# Mutating a minibinder against an HxlR-type protein

The target was a bacterial protein containing an HxlR-type helix-turn-helix domain, and its designed partner was a 78-residue minibinder.

Target sequence: MNVSITENIGENSKTRSVRRRAGRTGCSVEATLSVIGGVWKPVLLFHLLGGRLRFNALCRLTPNATQRMITLQLRELEADGIVARTVYPEVPPRVEYELTPLGHSLKPVLLSMRSWGADFQASLDESRVAAQPCEGAEPA

Starting binder: SEEEEDEEDEEEYKKKYKEIEKEAKKQGFELPFKPKKENGRWKVYVYGEDDPDMKEPPVLKISLKEFVKRMKEYLKNQ

Predicted complex (target, then binder):
Amino acid sequence: MNVSITENIGENSKTRSVRRRAGRTGCSVEATLSVIGGVWKPVLLFHLLGGRLRFNALCRLTPNATQRMITLQLRELEADGIVARTVYPEVPPRVEYELTPLGHSLKPVLLSMRSWGADFQASLDESRVAAQPCEGAEPA
Amino acid sequence: SEEEEDEEDEEEYKKKYKEIEKEAKKQGFELPFKPKKENGRWKVYVYGEDDPDMKEPPVLKISLKEFVKRMKEYLKNQ
């Protein structure tokens, strides 16, 4: 998995958001998804637009994600230069994340995603779908 | 107080460590800490809260006595 430019594109991640990354066929949307494509990455980044947050706060803001999944996605964002991780030597150690300048450059993208999502939710007449996903999806 | 505990041996602090571990689990914490004996003295290796499997290098290493003191204070404030 995982690739550089010449061998392309990796896969520092798993499988699978954007399909086929990666080769030299990448459109720019695919390049963006190779960085922020992940179940939780845009949500975490959106919250970090408001400033530095403690790891546990990010977990509370994403209650449907496991702690290990959030760790994984934050560390991938760190490896891509999008977030910075700071550890404070306390007991227990506090770990905080914040956007780098490159991460902040994603702001227009994240705001557009939120705007589109808000309009989409309003069209469903279920603005609370995210809070009750199982109830709203009864099988036929 | 801590001053009264400076003279206690490591066996008593090891017992207190297990009490802290039990209380933390009861409160729902998964603690990324690892006690290790080095040169005849117990130390606690402390890992980042975003590293529950302790896969990264430890963030700091402190004496068992200091660990117990700080964790007692932290757990009282939860």

The target's site combined a basic region (R54, R68, R75, R85), a partly polar helical patch (F55, N56, C59, Q67) and a largely nonpolar, proline-rich stretch from V87 to V95. None of these binders was made or assayed; all structures and binding effects were computed.

## E30Y/P32Y

E30Y/P32Y was predicted to boost binding and became the current lead. Binder loop position 30 traded a salt bridge with target R68 for packing against target N56, C59 and Q67. Strand position 32, previously without a lasting contact, now hydrogen-bonded to target Q67. Covering this patch probably outweighed the lost ion pair, though neither tyrosine was tried alone.

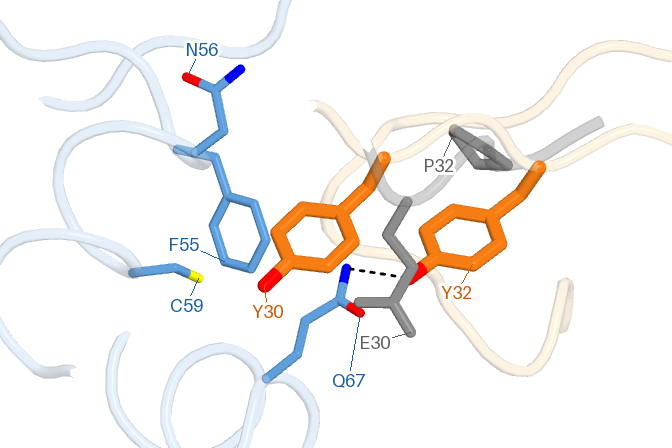
E30Y/P32Y near target F55, N56, C59 and Q67, with the old binder overlaid on the new pose (old side chains gray, new orange, target blue). In every panel, a dashed line is a polar contact in that particular model; the description keeps to bonds found in a majority of the models.

## Y30P/E49Y

Y30P/E49Y was predicted to diminish binding sharply, and no reliable complex emerged. In the current lead, binder loop residue E49 formed a salt bridge with target R54 and hydrogen-bonded to the backbone of target V95. Losing that carboxylate together with the Y30 ring may have loosened both binder loops.

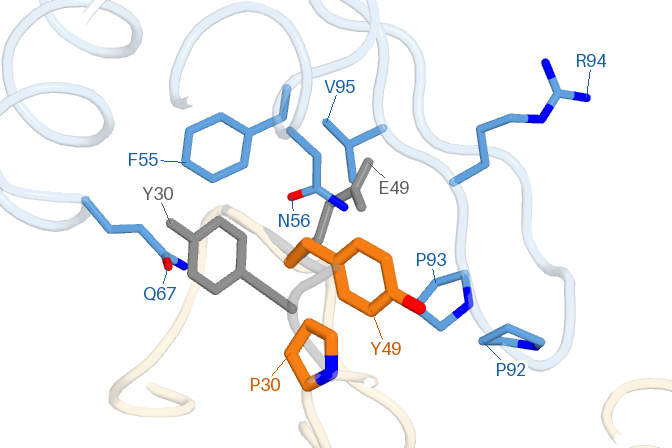
Y30P/E49Y with target F55, N56, Q67 and V95.

## Y30P/P52E

Predicted binding diminished with Y30P/P52E. Binder E52 formed a salt bridge with target R68, whereas the original proline had rested against target Q67. However, P30 made no lasting contact, and binder Y32 stopped packing against target Q67. The new ion pair apparently could not repay the lost packing.

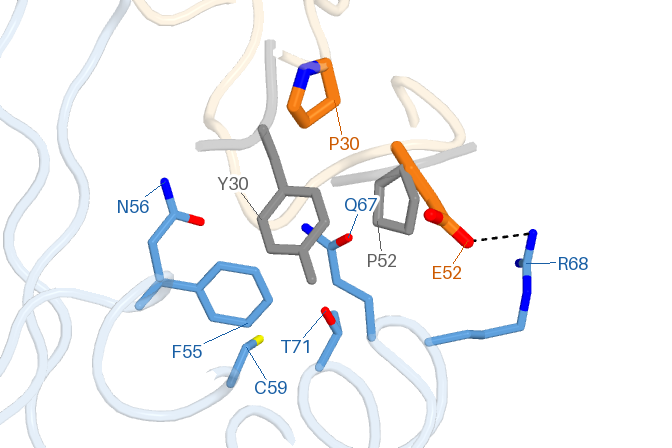
Y30P/P52E with target N56, C59, Q67 and R68.

## V46L

The single mutation V46L was predicted to boost binding and joined the current lead. From the binder's second strand, valine had touched target P93; leucine reached target V91 as well. Its extra length plausibly suited this nonpolar loop, even though binder Y30 and L60 gave up some packing.

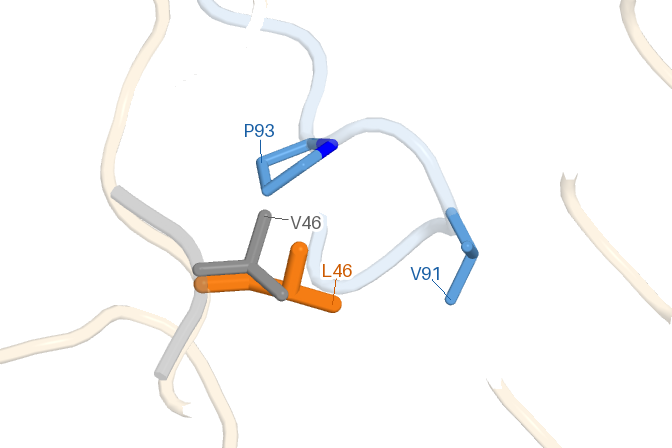
V46L with target V91 and P93.

## L46I/Y47V/E49F/D50Y

For L46I/Y47V/E49F/D50Y, modelled binding was greatly diminished. Binder D50 had formed salt bridges with target R75 and R85 and a hydrogen bond with target Y97; tyrosine kept none of them. The binder shifted, F49 settled on target V91, P92 and P93, and strand residues I46 and V47 were disengaged. Stripping both acids from a loop facing arginines was a likely, but not isolated, cause.

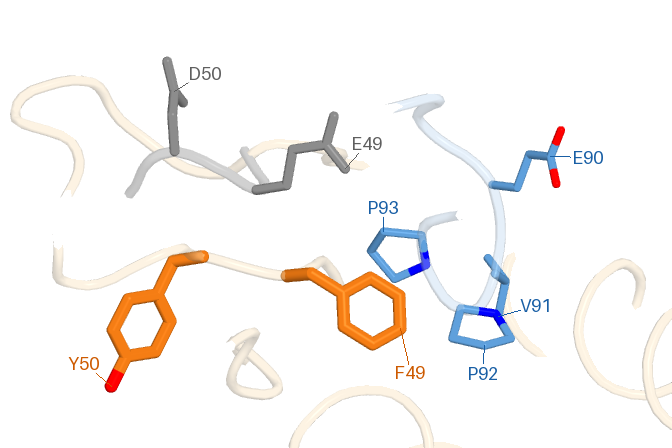
E49F/D50Y near target E90, V91, P92 and P93, with the old binder overlaid on the new pose.

## Y30W/Y32M/Y47I/E49Q

Y30W/Y32M/Y47I/E49Q was expected to diminish binding severely. Binder W30 only grazed target Q67, and M32 lost tyrosine's hydrogen bond to it. Neutral Q49 still touched target F55 and N56 but could not form the salt bridge with target R54. Position 47 remained marginal. Several losses probably added up.

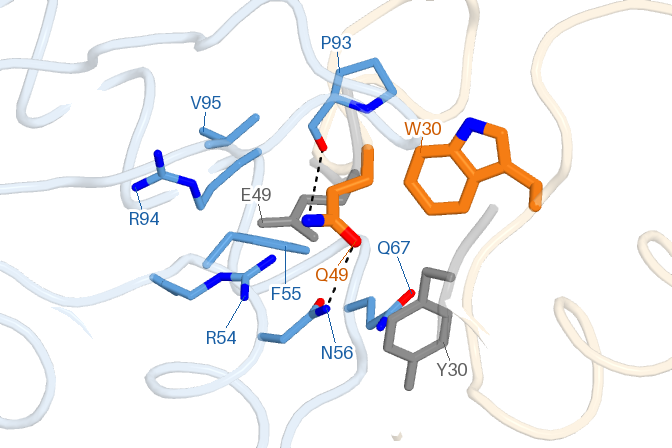
Y30W/E49Q with target R54, F55, N56 and Q67.

## E2D/A24I/Y30M/L31V

E2D/A24I/Y30M/L31V was predicted to boost binding, and all four mutations passed into the current lead. Binder Y30 had by then packed only against target Q67, whereas M30 also reached target F55, N56 and C59. V31 settled against target P92, which leucine had merely brushed. Flexible methionine may have followed the surface better than a rigid ring. Positions 2 and 24, in the binder's first helix, made no lasting target contact, although indirect contributions remained possible.

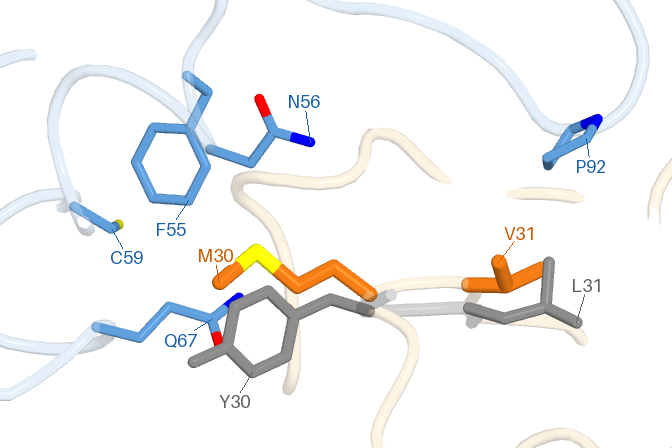
Y30M/L31V with target F55, N56, C59, Q67 and P92.

## P52Y/L60Y

The mutant P52Y/L60Y was predicted to diminish binding. Binder position 52 left target Q67 for R68 and T71, while strand position 60 extended its reach from target P89 to E90 and V91. Meanwhile, binder M30 lost target F55 and N56, and V31 lost target P92. The rings seemingly gained contacts at the expense of more useful ones.

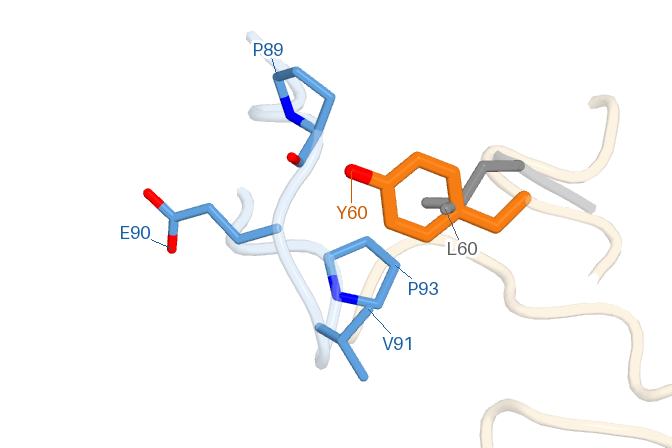
L60Y with target P89, E90, V91 and P93.

## E49L/D50V

E49L/D50V greatly diminished predicted binding, leaving no trustworthy placement for the binder. The two loop acids had paired with target R54, R75 and R85. Aliphatic side chains could offer neither charge nor hydrogen bonds, which presumably left those arginines without partners.

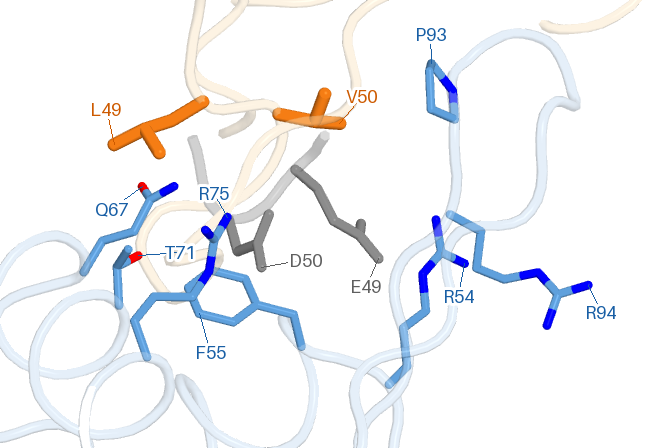
E49L/D50V overlaid on the earlier design's pose, with target R54, F55, T71 and R75.

## E56G

E56G was predicted to leave binding essentially unchanged and was not kept. Glycine removed this binder loop residue's packing and salt bridge with target R75. Binder D50 also engaged that arginine, perhaps making a second acid dispensable.

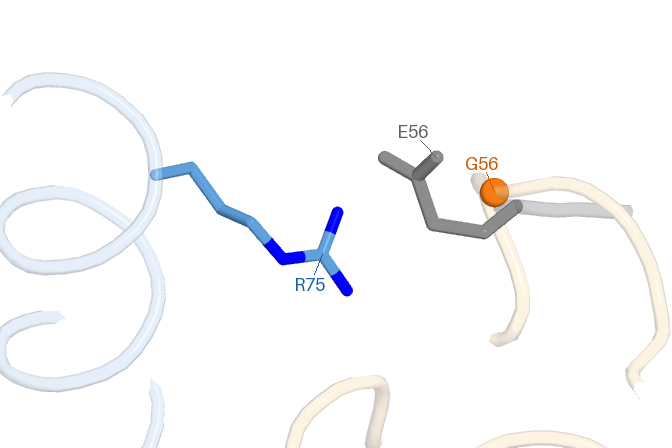
E56G with target R75.

## M30S/V31I/E49R/Y74K

With M30S/V31I/E49R/Y74K, binding was predicted to diminish steeply. Small, polar S30 lost methionine's hold on the target's helical patch, and R49 kept only a backbone hydrogen bond with target Q67. Binder I31 and K74 still touched target P92, but M71, near K74 in the second helix, no longer did. No single mutation could be blamed.

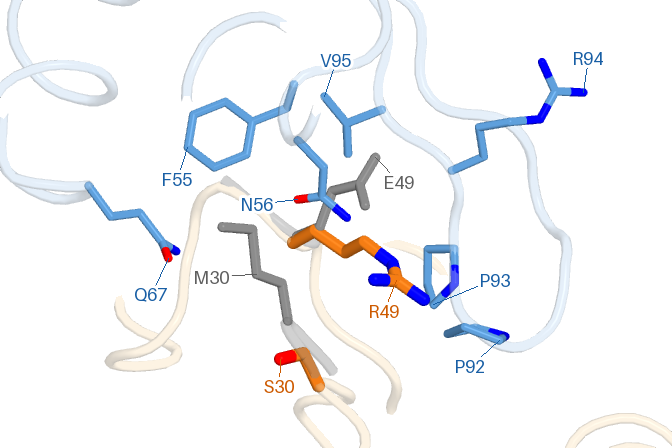
M30S/E49R with target F55, N56, Q67 and V95.

## L46F/R70Q

L46F/R70Q made little difference to modelled binding, so the current lead stood. Binder F46 spread from target P93 onto V91 and P92, and helix residue Q70 touched target V91 as arginine had. Binder E49 lost packing against target R54 and V95, possibly cancelling the ring's gain.

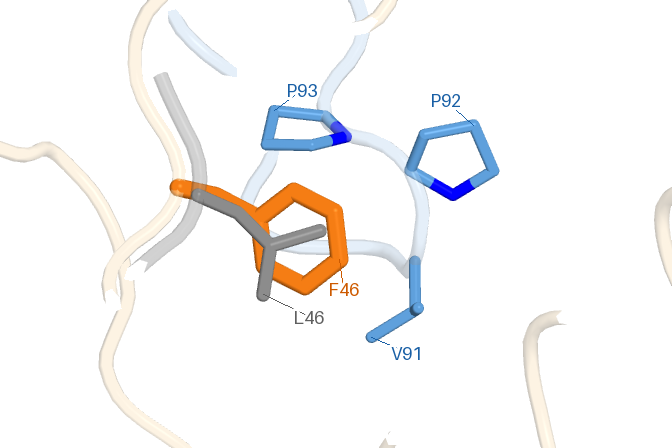
L46F with target V91, P92 and P93.

## M30I/E49W/E56Q/Y74I

M30I/E49W/E56Q/Y74I was predicted to diminish binding greatly. Branched I30 lost the target's helical patch. Binder W49 lay against target F55, N56 and P92 without the salt bridge to R54, while Q56 held target R75 by a hydrogen bond instead of an ion pair. Position 74 moved from target P92 to V91. Hydrophobicity alone apparently could not replace shape and charge.

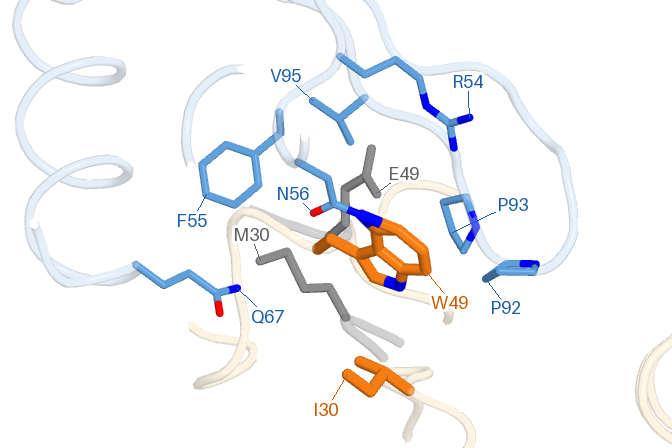
M30I/E49W with target R54, F55, N56 and P92.

## E49R

On its own, E49R left predicted binding about level and was not adopted. Arginine gave up the salt bridge with target R54, but packed against target P92 and V95 and hydrogen-bonded to the backbone of target P93. These alternative contacts may have compensated. Negative charge at binder position 49 thus appeared dispensable, and this mutation alone did not explain the M30S/V31I/E49R/Y74K result.

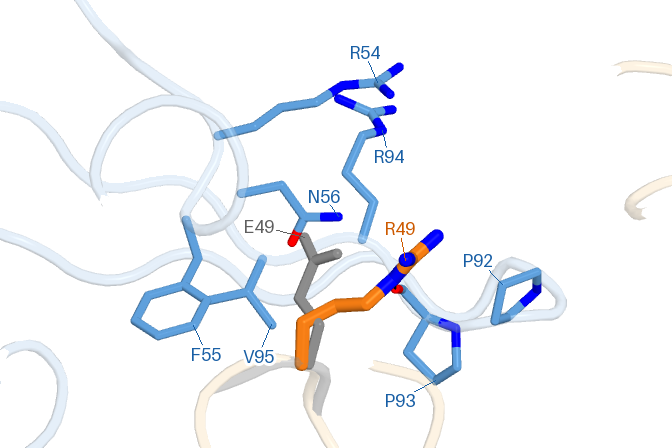
E49R with target R54, P92, P93 and V95.

## E49L/I62T

Computed binding diminished sharply for E49L/I62T. Binder L49 touched target N56 and kept the backbone hydrogen bond with target Q67, but lost glutamate's other contacts. In the third strand, T62 scarcely reached target V91, against which isoleucine had packed. Unlike arginine, leucine offered no substitute side-chain hydrogen bond, though either mutation could have driven the loss.

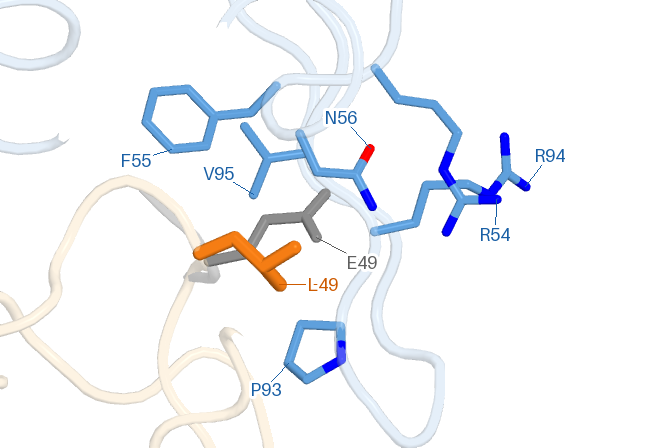
E49L with target R54, F55, N56 and V95.

## V31W

V31W was predicted to diminish binding severely. Tryptophan touched target P92 as valine had, while binder M30 lost target F55 and binder E49 gained a hydrogen bond to target N56. These modest changes did not explain so large an effect; the ring may have been too bulky for the binder's loop.

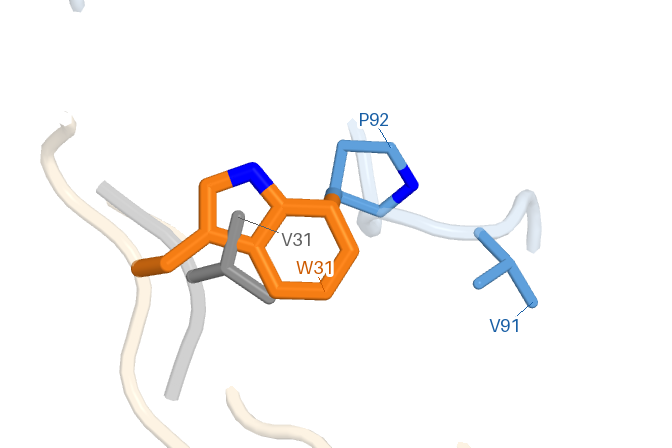
V31W with target V91 and P92.

## What the target wants from a binder

The best design carried E2D/A24I/E30M/L31V/P32Y/V46L relative to the start. It was predicted to bind far better, through a confidently modelled interface.

Final binder: SDEEEDEEDEEEYKKKYKEIEKEIKKQGFMVYFKPKKENGRWKVYLYGEDDPDMKEPPVLKISLKEFVKRMKEYLKNQ

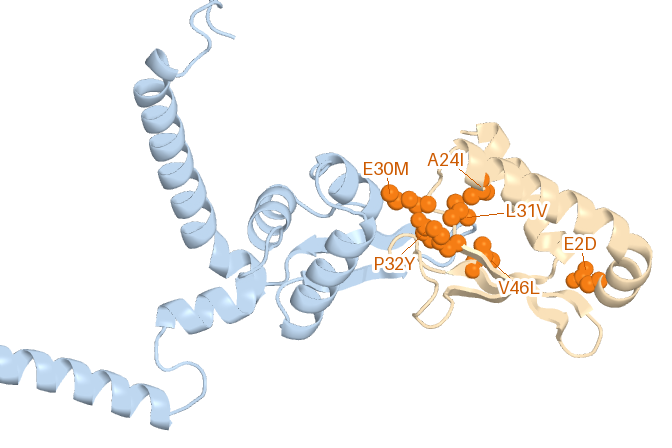
The final complex, with the target pale blue, the binder pale orange and side chains changed from the start as orange spheres.

The predictions favored an acidic binder loop facing the target's arginines, with D50 paired to target R75 and R85 and E49 to target R54. D50 was only ever replaced alongside E49, so its importance was inferred. Position 49 tolerated arginine alone, but every combination that altered it fared far worse. The acid at binder position 56 was expendable.

At the target's helical patch, the predictions favored flexible methionine at binder position 30 and hydrogen-bonding tyrosine at 32. Against the proline-rich stretch they favored compact valine at 31 and leucine or phenylalanine at 46, amid packing from binder V59, L60, I62, M71 and Y74. They disfavored tryptophan at 31, paired tyrosines at 52 and 60, combinations with proline at 30, and hydrophobic replacement of both E49 and D50.